Engineer: What surface does the nanobody cover on this Burkholderiaceae phosphatase?

Target: MVIEAIVTRLDAAFAQIEATPDSHESRHQRDAIIQWLDRASEEGYRLGLVTTLPAARLSDMFEGQFGRANLDRFSVVVTDANQKDSGSNQHPFDVALQALGVPPERAVAIASSEPERREAEHFGLSRCVSITDTVRSIASAGLH

Starting nanobody: EVQLVESGGGLVQAGGSLRLSCVASGIPLSKMQLAWYRQPPGNERDWVATILRRGTTYADSVKGRFTVSRDNAKNTLYLQMNSLEPEDTATYYCWDYYNNIWGQGTLVTVSS

A model of the two together, with the target as the first chain:
Amino acid sequence: MVIEAIVTRLDAAFAQIEATPDSHESRHQRDAIIQWLDRASEEGYRLGLVTTLPAARLSDMFEGQFGRANLDRFSVVVTDANQKDSGSNQHPFDVALQALGVPPERAVAIASSEPERREAEHFGLSRCVSITDTVRSIASAGLH
Amino acid sequence: EVQLVESGGGLVQAGGSLRLSCVASGIPLSKMQLAWYRQPPGNERDWVATILRRGTTYADSVKGRFTVSRDNAKNTLYLQMNSLEPEDTATYYCWDYYNNIWGQGTLVTVSS
Repeated sequence: MVIEAIVTRLDAAFAQIEATPDSHESRHQRDAIIQWLDRASEEGYRLGLVTTLPAARLSDMFEGQFGRANLDRFSVVVTDANQKDSGSNQHPFDVALQALGVPPERAVAIASSEPERREAEHFGLSRCVSITDTVRSIASAGLH
Repeated sequence: EVQLVESGGGLVQAGGSLRLSCVASGIPLSKMQLAWYRQPPGNERDWVATILRRGTTYADSVKGRFTVSRDNAKNTLYLQMNSLEPEDTATYYCWDYYNNIWGQGTLVTVSS
């Protein structure tokens, strides 16, 4: 099975970074996110981001913490993913996958917390990987 | 502020065609991530199509009959609907899922 897309759920990391931007944990999560973005871009995956943040807060987060260019690496960004449904009862991962044009069996989830990883597993993505393991997992887990 | 306004709906006979427009204001289309959805009477909104930089993805039920295009000079997204069937009867919406903005919709009724 060839993986074509990565969908990310990073709200736990975003919350940590907003709360304590200079902490060791926040720096580690920020570095991990940037590292996997670099790797995923090198390997040509279609990238989606699903977030509970509104667009304005997401934009501020990236501008202040990640560099604005890193937000542009996502082909698809679904905001406000927890404040209301997409207007159709669709899970936000469905919205993102439909926009990417990739079925769930050809997509991998990257999550910044165990609850987010379990959400992705329950949704039925083919693999669900923590953000702290992404560099090694992409190389060793067969994401190619 | 930022708004999306759909137009072009109406009554059409089965087999006919319509072109819907979604006019954006407040920001350029290049700052939006847009899709077409539709809500049949008494049902939930269903995905129709998404426009991407590399092309457009379509729901299986409309593939080959519907085409999305855009005109950046007019800040407008279009949905060309051909070979319409009664099952296509719905209120059609455009949605900017990046900014989380929906239009108010335009009703399409396809009569047999």

Analyst: It covers the target's V76–V78 strand, the loop residues that follow, and a helix carrying V95, Q98 and A99. Structures and binding outcomes here all come from computation, with nothing measured. Numbering is sequential along each chain, with no antibody scheme.

Engineer: Characterise the predicted outcome of L52M, Y98Q and N100E. Binder L52 in CDR2 touches target A99. In CDR3, Y98 lies against target A55, V77 and T79, and N100 hydrogen-bonds to target D80.

Analyst: Severely impaired binding is predicted, with no reliable pose. Losing the aromatic ring or putting an acid near target D80 could contribute, but the mutations can't be separated.

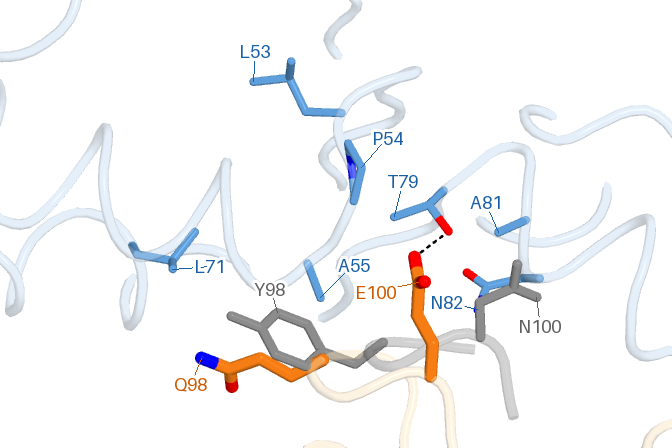
N100E and Y98Q with target A55, L71 and T79, with old side chains gray, new ones orange and target residues blue. The close-ups each come from a single predicted structure, whose polar contacts are dashed; a bond that most other predictions lack is treated as absent in the text.

Engineer: Evaluate T57R, Y98V and N100D. Besides those same CDR3 positions, this changes T57 in CDR2, which hydrogen-bonds to the backbone of target Q98.

Analyst: Predicted affinity decreases sharply, and the complex is too uncertain to read. Arginine may be too long for that spot, and valine covers less surface than tyrosine.

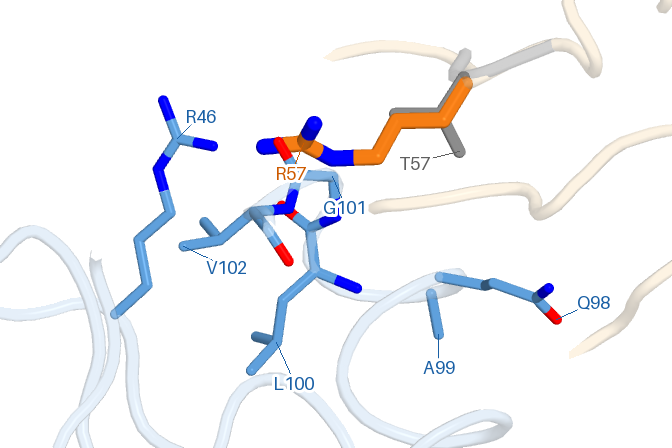
T57R laid onto the earlier design's pose, with target R46, Q98 and A99.

Engineer: So if I introduce L52R, Y97T and N100Y, does binding go down? CDR3's Y97 touches target V78 and A99 and pairs backbones with T79; L52 and N100 meet target A99 and D80.

Analyst: Yes, it's predicted to drop steeply, without a dependable pose. A charge beside nonpolar target A99 is one possible cause. We keep the starting design.

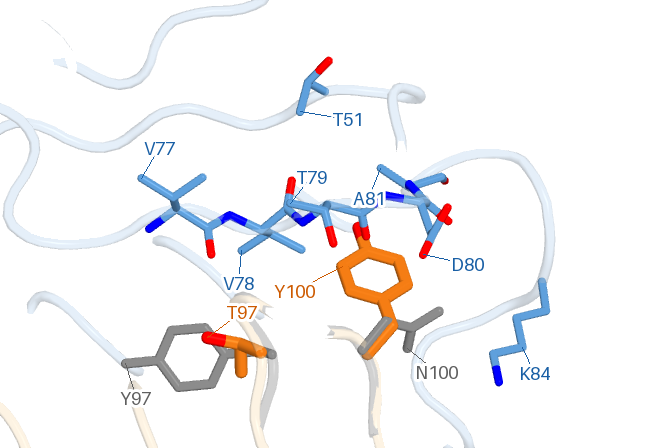
N100Y and Y97T laid onto the earlier design's pose, with target V78, T79 and D80.

Engineer: Is binding gained or reduced with T50I alone? This CDR2 threonine rests against target A99.

Analyst: Greatly reduced, in the prediction, and no convincing pose emerges. Isoleucine is larger and lacks the hydroxyl, so this spot against the helix may be tight or need some polarity.

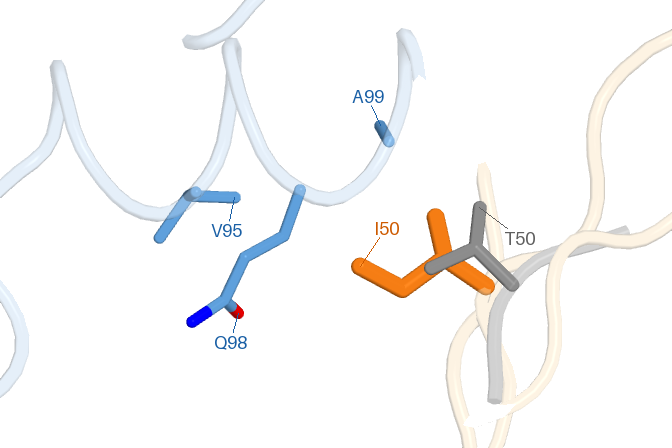
T50I with target V95, Q98 and A99.

Engineer: Is binding preserved with N100D alone, replacing the asparagine that hydrogen-bonds to target D80?

Analyst: Preserved and greatly improved, as modelled, so this becomes the working design. D100 loses that bond and only grazes target T79 and N82. Binder Q33 and L52 gain contact with target V77 and V76 respectively, and T57 bonds to target A99's backbone, while E44's bond to target N89 and W95's contact with target S86 disappear. The binder may settle differently, but the contacts don't explain so large a gain.

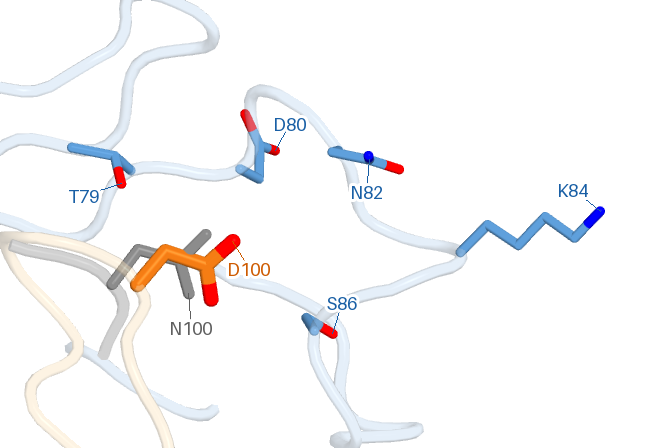
N100D with target T79, D80 and N82.

Engineer: Say what L52M, Y97I and D100N do to the interaction. L52 now touches target V76 and A99, Y97 lines the strand and pairs with target T79's backbone, and D100 brushes target T79 and N82.

Analyst: They're predicted to tighten it, and all three carry forward. M52 extends to target S75. I97 loses the backbone bond but nestles against target V78 and V95, and N100 regains target D80. Binder Y98 also bonds to target A55's backbone. Aliphatic side chains plausibly suit this nonpolar patch, though no single mutation can take the credit.

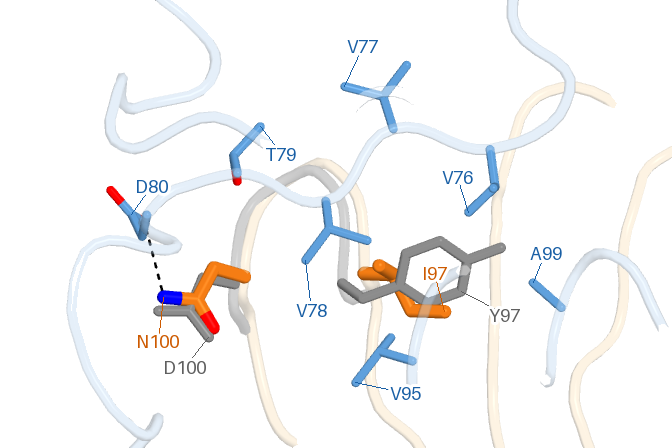
Y97I and D100N with target V78, D80 and V95.

Engineer: Characterise M52V, I97W and N100A, which replace those very residues, touching target S75, V76 and A99, then V78 and V95, then D80.

Analyst: Heavily impaired binding is predicted, with no trustworthy pose. Valine may fall short, tryptophan may crowd the target's valines, and alanine's side chain can't hydrogen-bond.

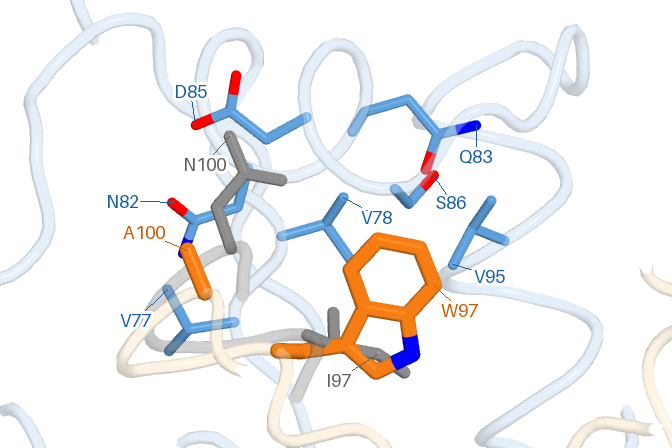
I97W and N100A with target V78, S86 and V95.

Engineer: Evaluate M32F. This CDR1 methionine has no consistent contact with the target.

Analyst: No discernible effect on predicted affinity, so the working design stays. F32 finds no steady partner either. Binder M52 gains target L100, R53 gains a bond to target D72's backbone, and W102 gains target S86, without evident benefit.

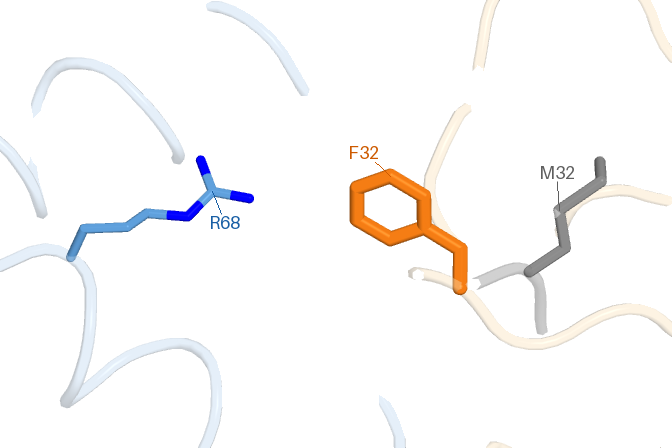
M32F with target R68.

Engineer: If I introduce Q33A, does binding go down? Q33 in CDR1 touches target V76 and hydrogen-bonds to the backbone of V77.

Analyst: Yes, the prediction falls a long way and gives no reliable pose. Alanine's side chain can't make that bond, which seems to matter with the surrounding residues as they are.

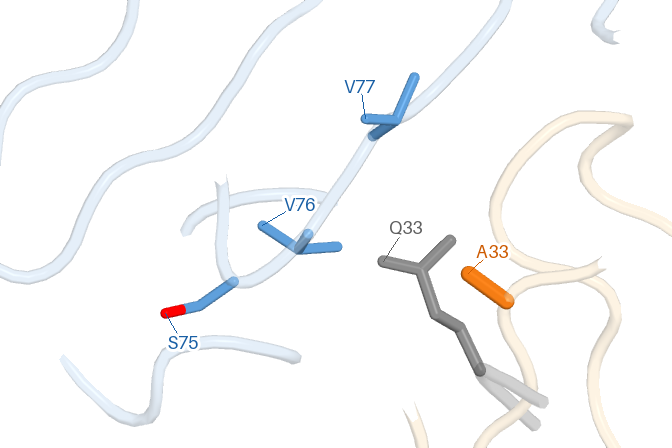
Q33A with target S75, V76 and V77.

Engineer: Is binding gained or reduced with T57F? Binder T57 bonds to target Q98's backbone and touches G101.

Analyst: Reduced, by the prediction. F57 lies against target A99, L100 and G101 but loses the hydrogen bond, and binder M52 loses target S75. Helix ends expose backbone carbonyls, so a donor probably serves better here than a nonpolar ring.

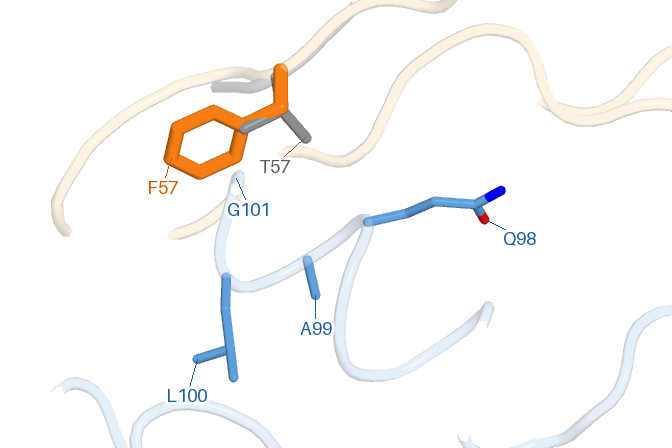
T57F with target Q98, A99, L100 and G101.

Engineer: Is binding preserved with R54P, T57I and Y98F? R54 in CDR2 has no steady partner, while T57 and Y98 bond to the backbones of target Q98 and A55 respectively.

Analyst: No, it's predicted to be much reduced. P54 makes no steady contact, and I57 retains only target G101. F98 keeps the ring's contacts and the backbone bond to target T79, but loses the bond to A55. Binder M52 also slips from target S75 and V76 toward L100. The two missing hydroxyls are plausible causes, though proline could also distort CDR2.

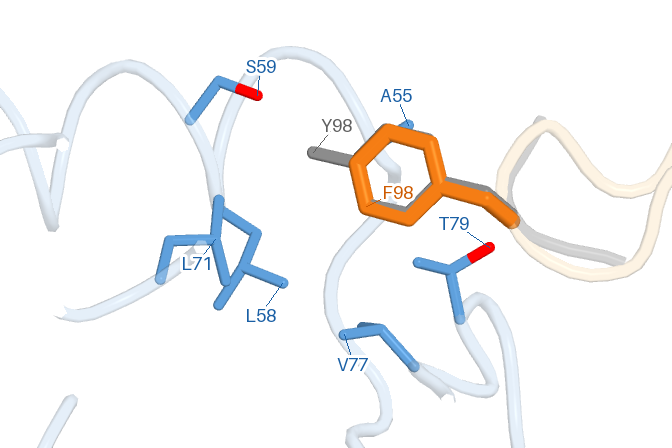
Y98F with target A55, V77 and T79.

Engineer: Say what R54K, W95F and Y98H do. R54 lacks a partner, the binder's W95 in CDR3 touches target V95, and Y98 spans target A55, V77 and T79.

Analyst: They loosen the predicted interaction greatly, leaving the pose unresolved. Both replacement rings are smaller and may leave gaps.

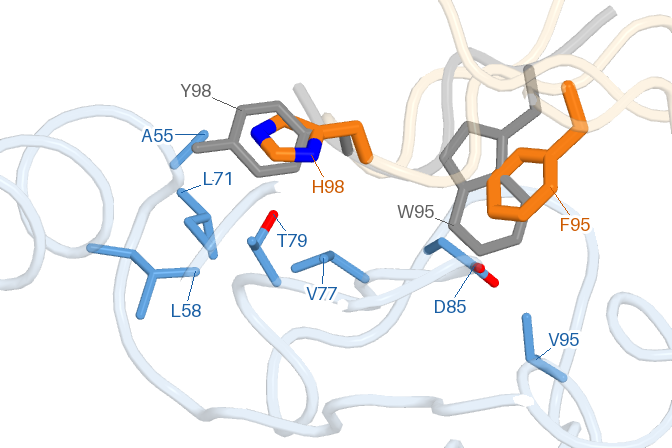
Y98H and W95F with target A55, V77, T79 and V95.

Engineer: Characterise M32F, Q33A and T57N together. M32 has no steady contact, while Q33 and T57 bond to the backbones of target V77 and Q98.

Analyst: Improved binding is predicted, making this the working design. F32 now meets target L71, D72 and V77, A33 still touches target V76, and N57 bonds to target A99's backbone. Binder K31 gains a salt bridge with target D72, and Y37 a bond to target Q98. Alone, M32F is neutral and Q33A very harmful, so the mutations appear to cooperate. Perhaps the smaller A33 lets F32 reach the target, though N57's share is unknown.

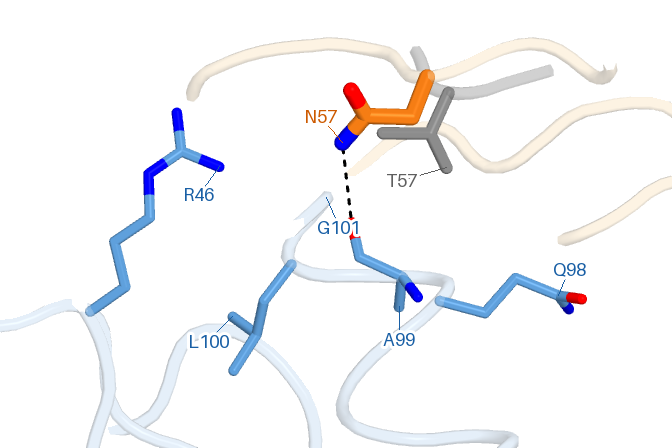
T57N with target Q98, A99, L100 and G101.

Engineer: Evaluate F32W, R53S and Y98G. F32 touches target L71, D72 and V77, R53 in CDR2 bonds to target D72's backbone, and Y98 covers target A55, L71, V77 and T79.

Analyst: Predicted affinity decreases greatly. W32 keeps target L71 and V77, but S53 has no steady contact and G98 only skims target A55 and V77. Binder N100 and E44 also lose their bonds to target D80 and N89. Removing the tyrosine probably hollows out the interface, although it isn't isolated here.

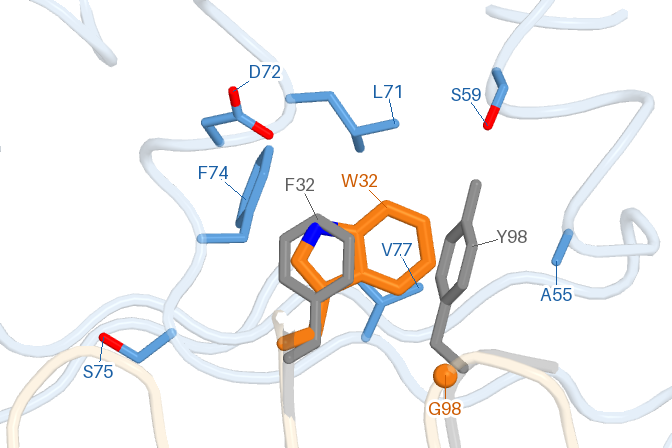
F32W and Y98G with target A55, L71, D72 and V77.

Engineer: Does binding go down with K31T, I97P and N100V? K31 in CDR1 pairs with target D72 near the like-charged R68, I97 touches target V78 and V95, and N100 bonds to target D80.

Analyst: Yes, it's predicted to drop markedly. T31 loses the salt bridge, P97 loses target V95, and V100 touches target T79 and D80 without hydrogen bonding. Binder Y37 and W95 lose target S88. New backbone bonds form along the strand, including P97's to target T79, but apparently can't compensate.

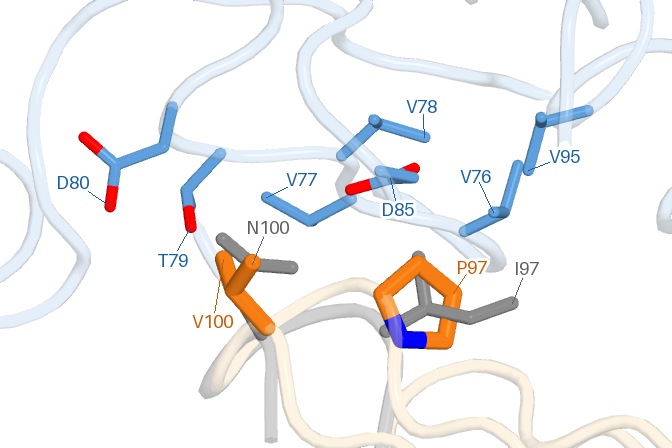
I97P and N100V with target V78, T79, D80 and V95.

Engineer: Is binding gained or reduced with K31V, M52H and N57L? K31 pairs with target D72, M52 touches target S75, A99 and L100, and N57 bonds to target A99's backbone.

Analyst: Much reduced, as computed, with no credible pose. Valine and leucine can't make those polar links, and histidine may suit M52's largely nonpolar site poorly.

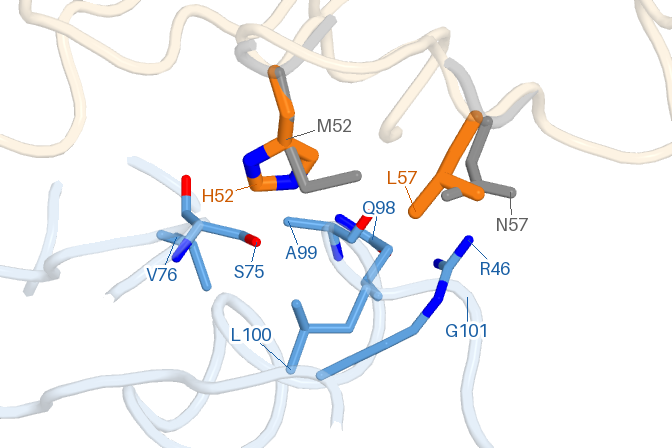
N57L and M52H laid onto the earlier design's pose, with target S75, A99 and L100.

Engineer: Which design comes out best overall?

Analyst: The one carrying M32F, Q33A, L52M, T57N and Y97I. Its modelled interface is confident, and its predicted binding is far better than the start's.

Final nanobody: EVQLVESGGGLVQAGGSLRLSCVASGIPLSKFALAWYRQPPGNERDWVATIMRRGTNYADSVKGRFTVSRDNAKNTLYLQMNSLEPEDTATYYCWDIYNNIWGQGTLVTVSS

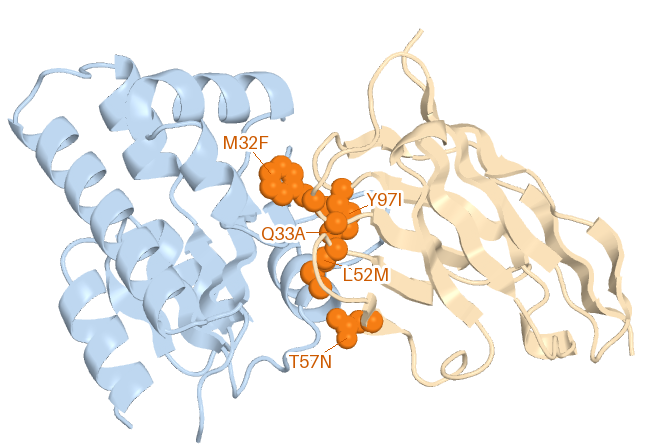
The whole final complex, target pale blue and binder pale orange, with side chains that differ from the start as orange spheres.

Engineer: So what does this target want from a binder?

Analyst: The predictions favor nonpolar side chains over the strand and helix: binder F32 against target L71 and V77, M52 against target A99 and L100, and I97 and W95 against target V95. Binder Y98 offers both a ring and a hydroxyl. Every mutant replacing it fares much worse, though always with other mutations present.

Around that core, they favor binder K31 and R53 toward target D72, and a small hydrogen-bond donor at binder position 57. Binder position 100 does well as asparagine or, in one background, aspartate, so its bond to target D80 seems optional. Framework residues Y37, E44, W47 and W102 complete the interface along the target's S86–Q90 loop and Q98.

The predictions argue against isoleucine at binder position 50, large nonpolar residues at 57, and alanine at 33 without its accompanying F32 and N57.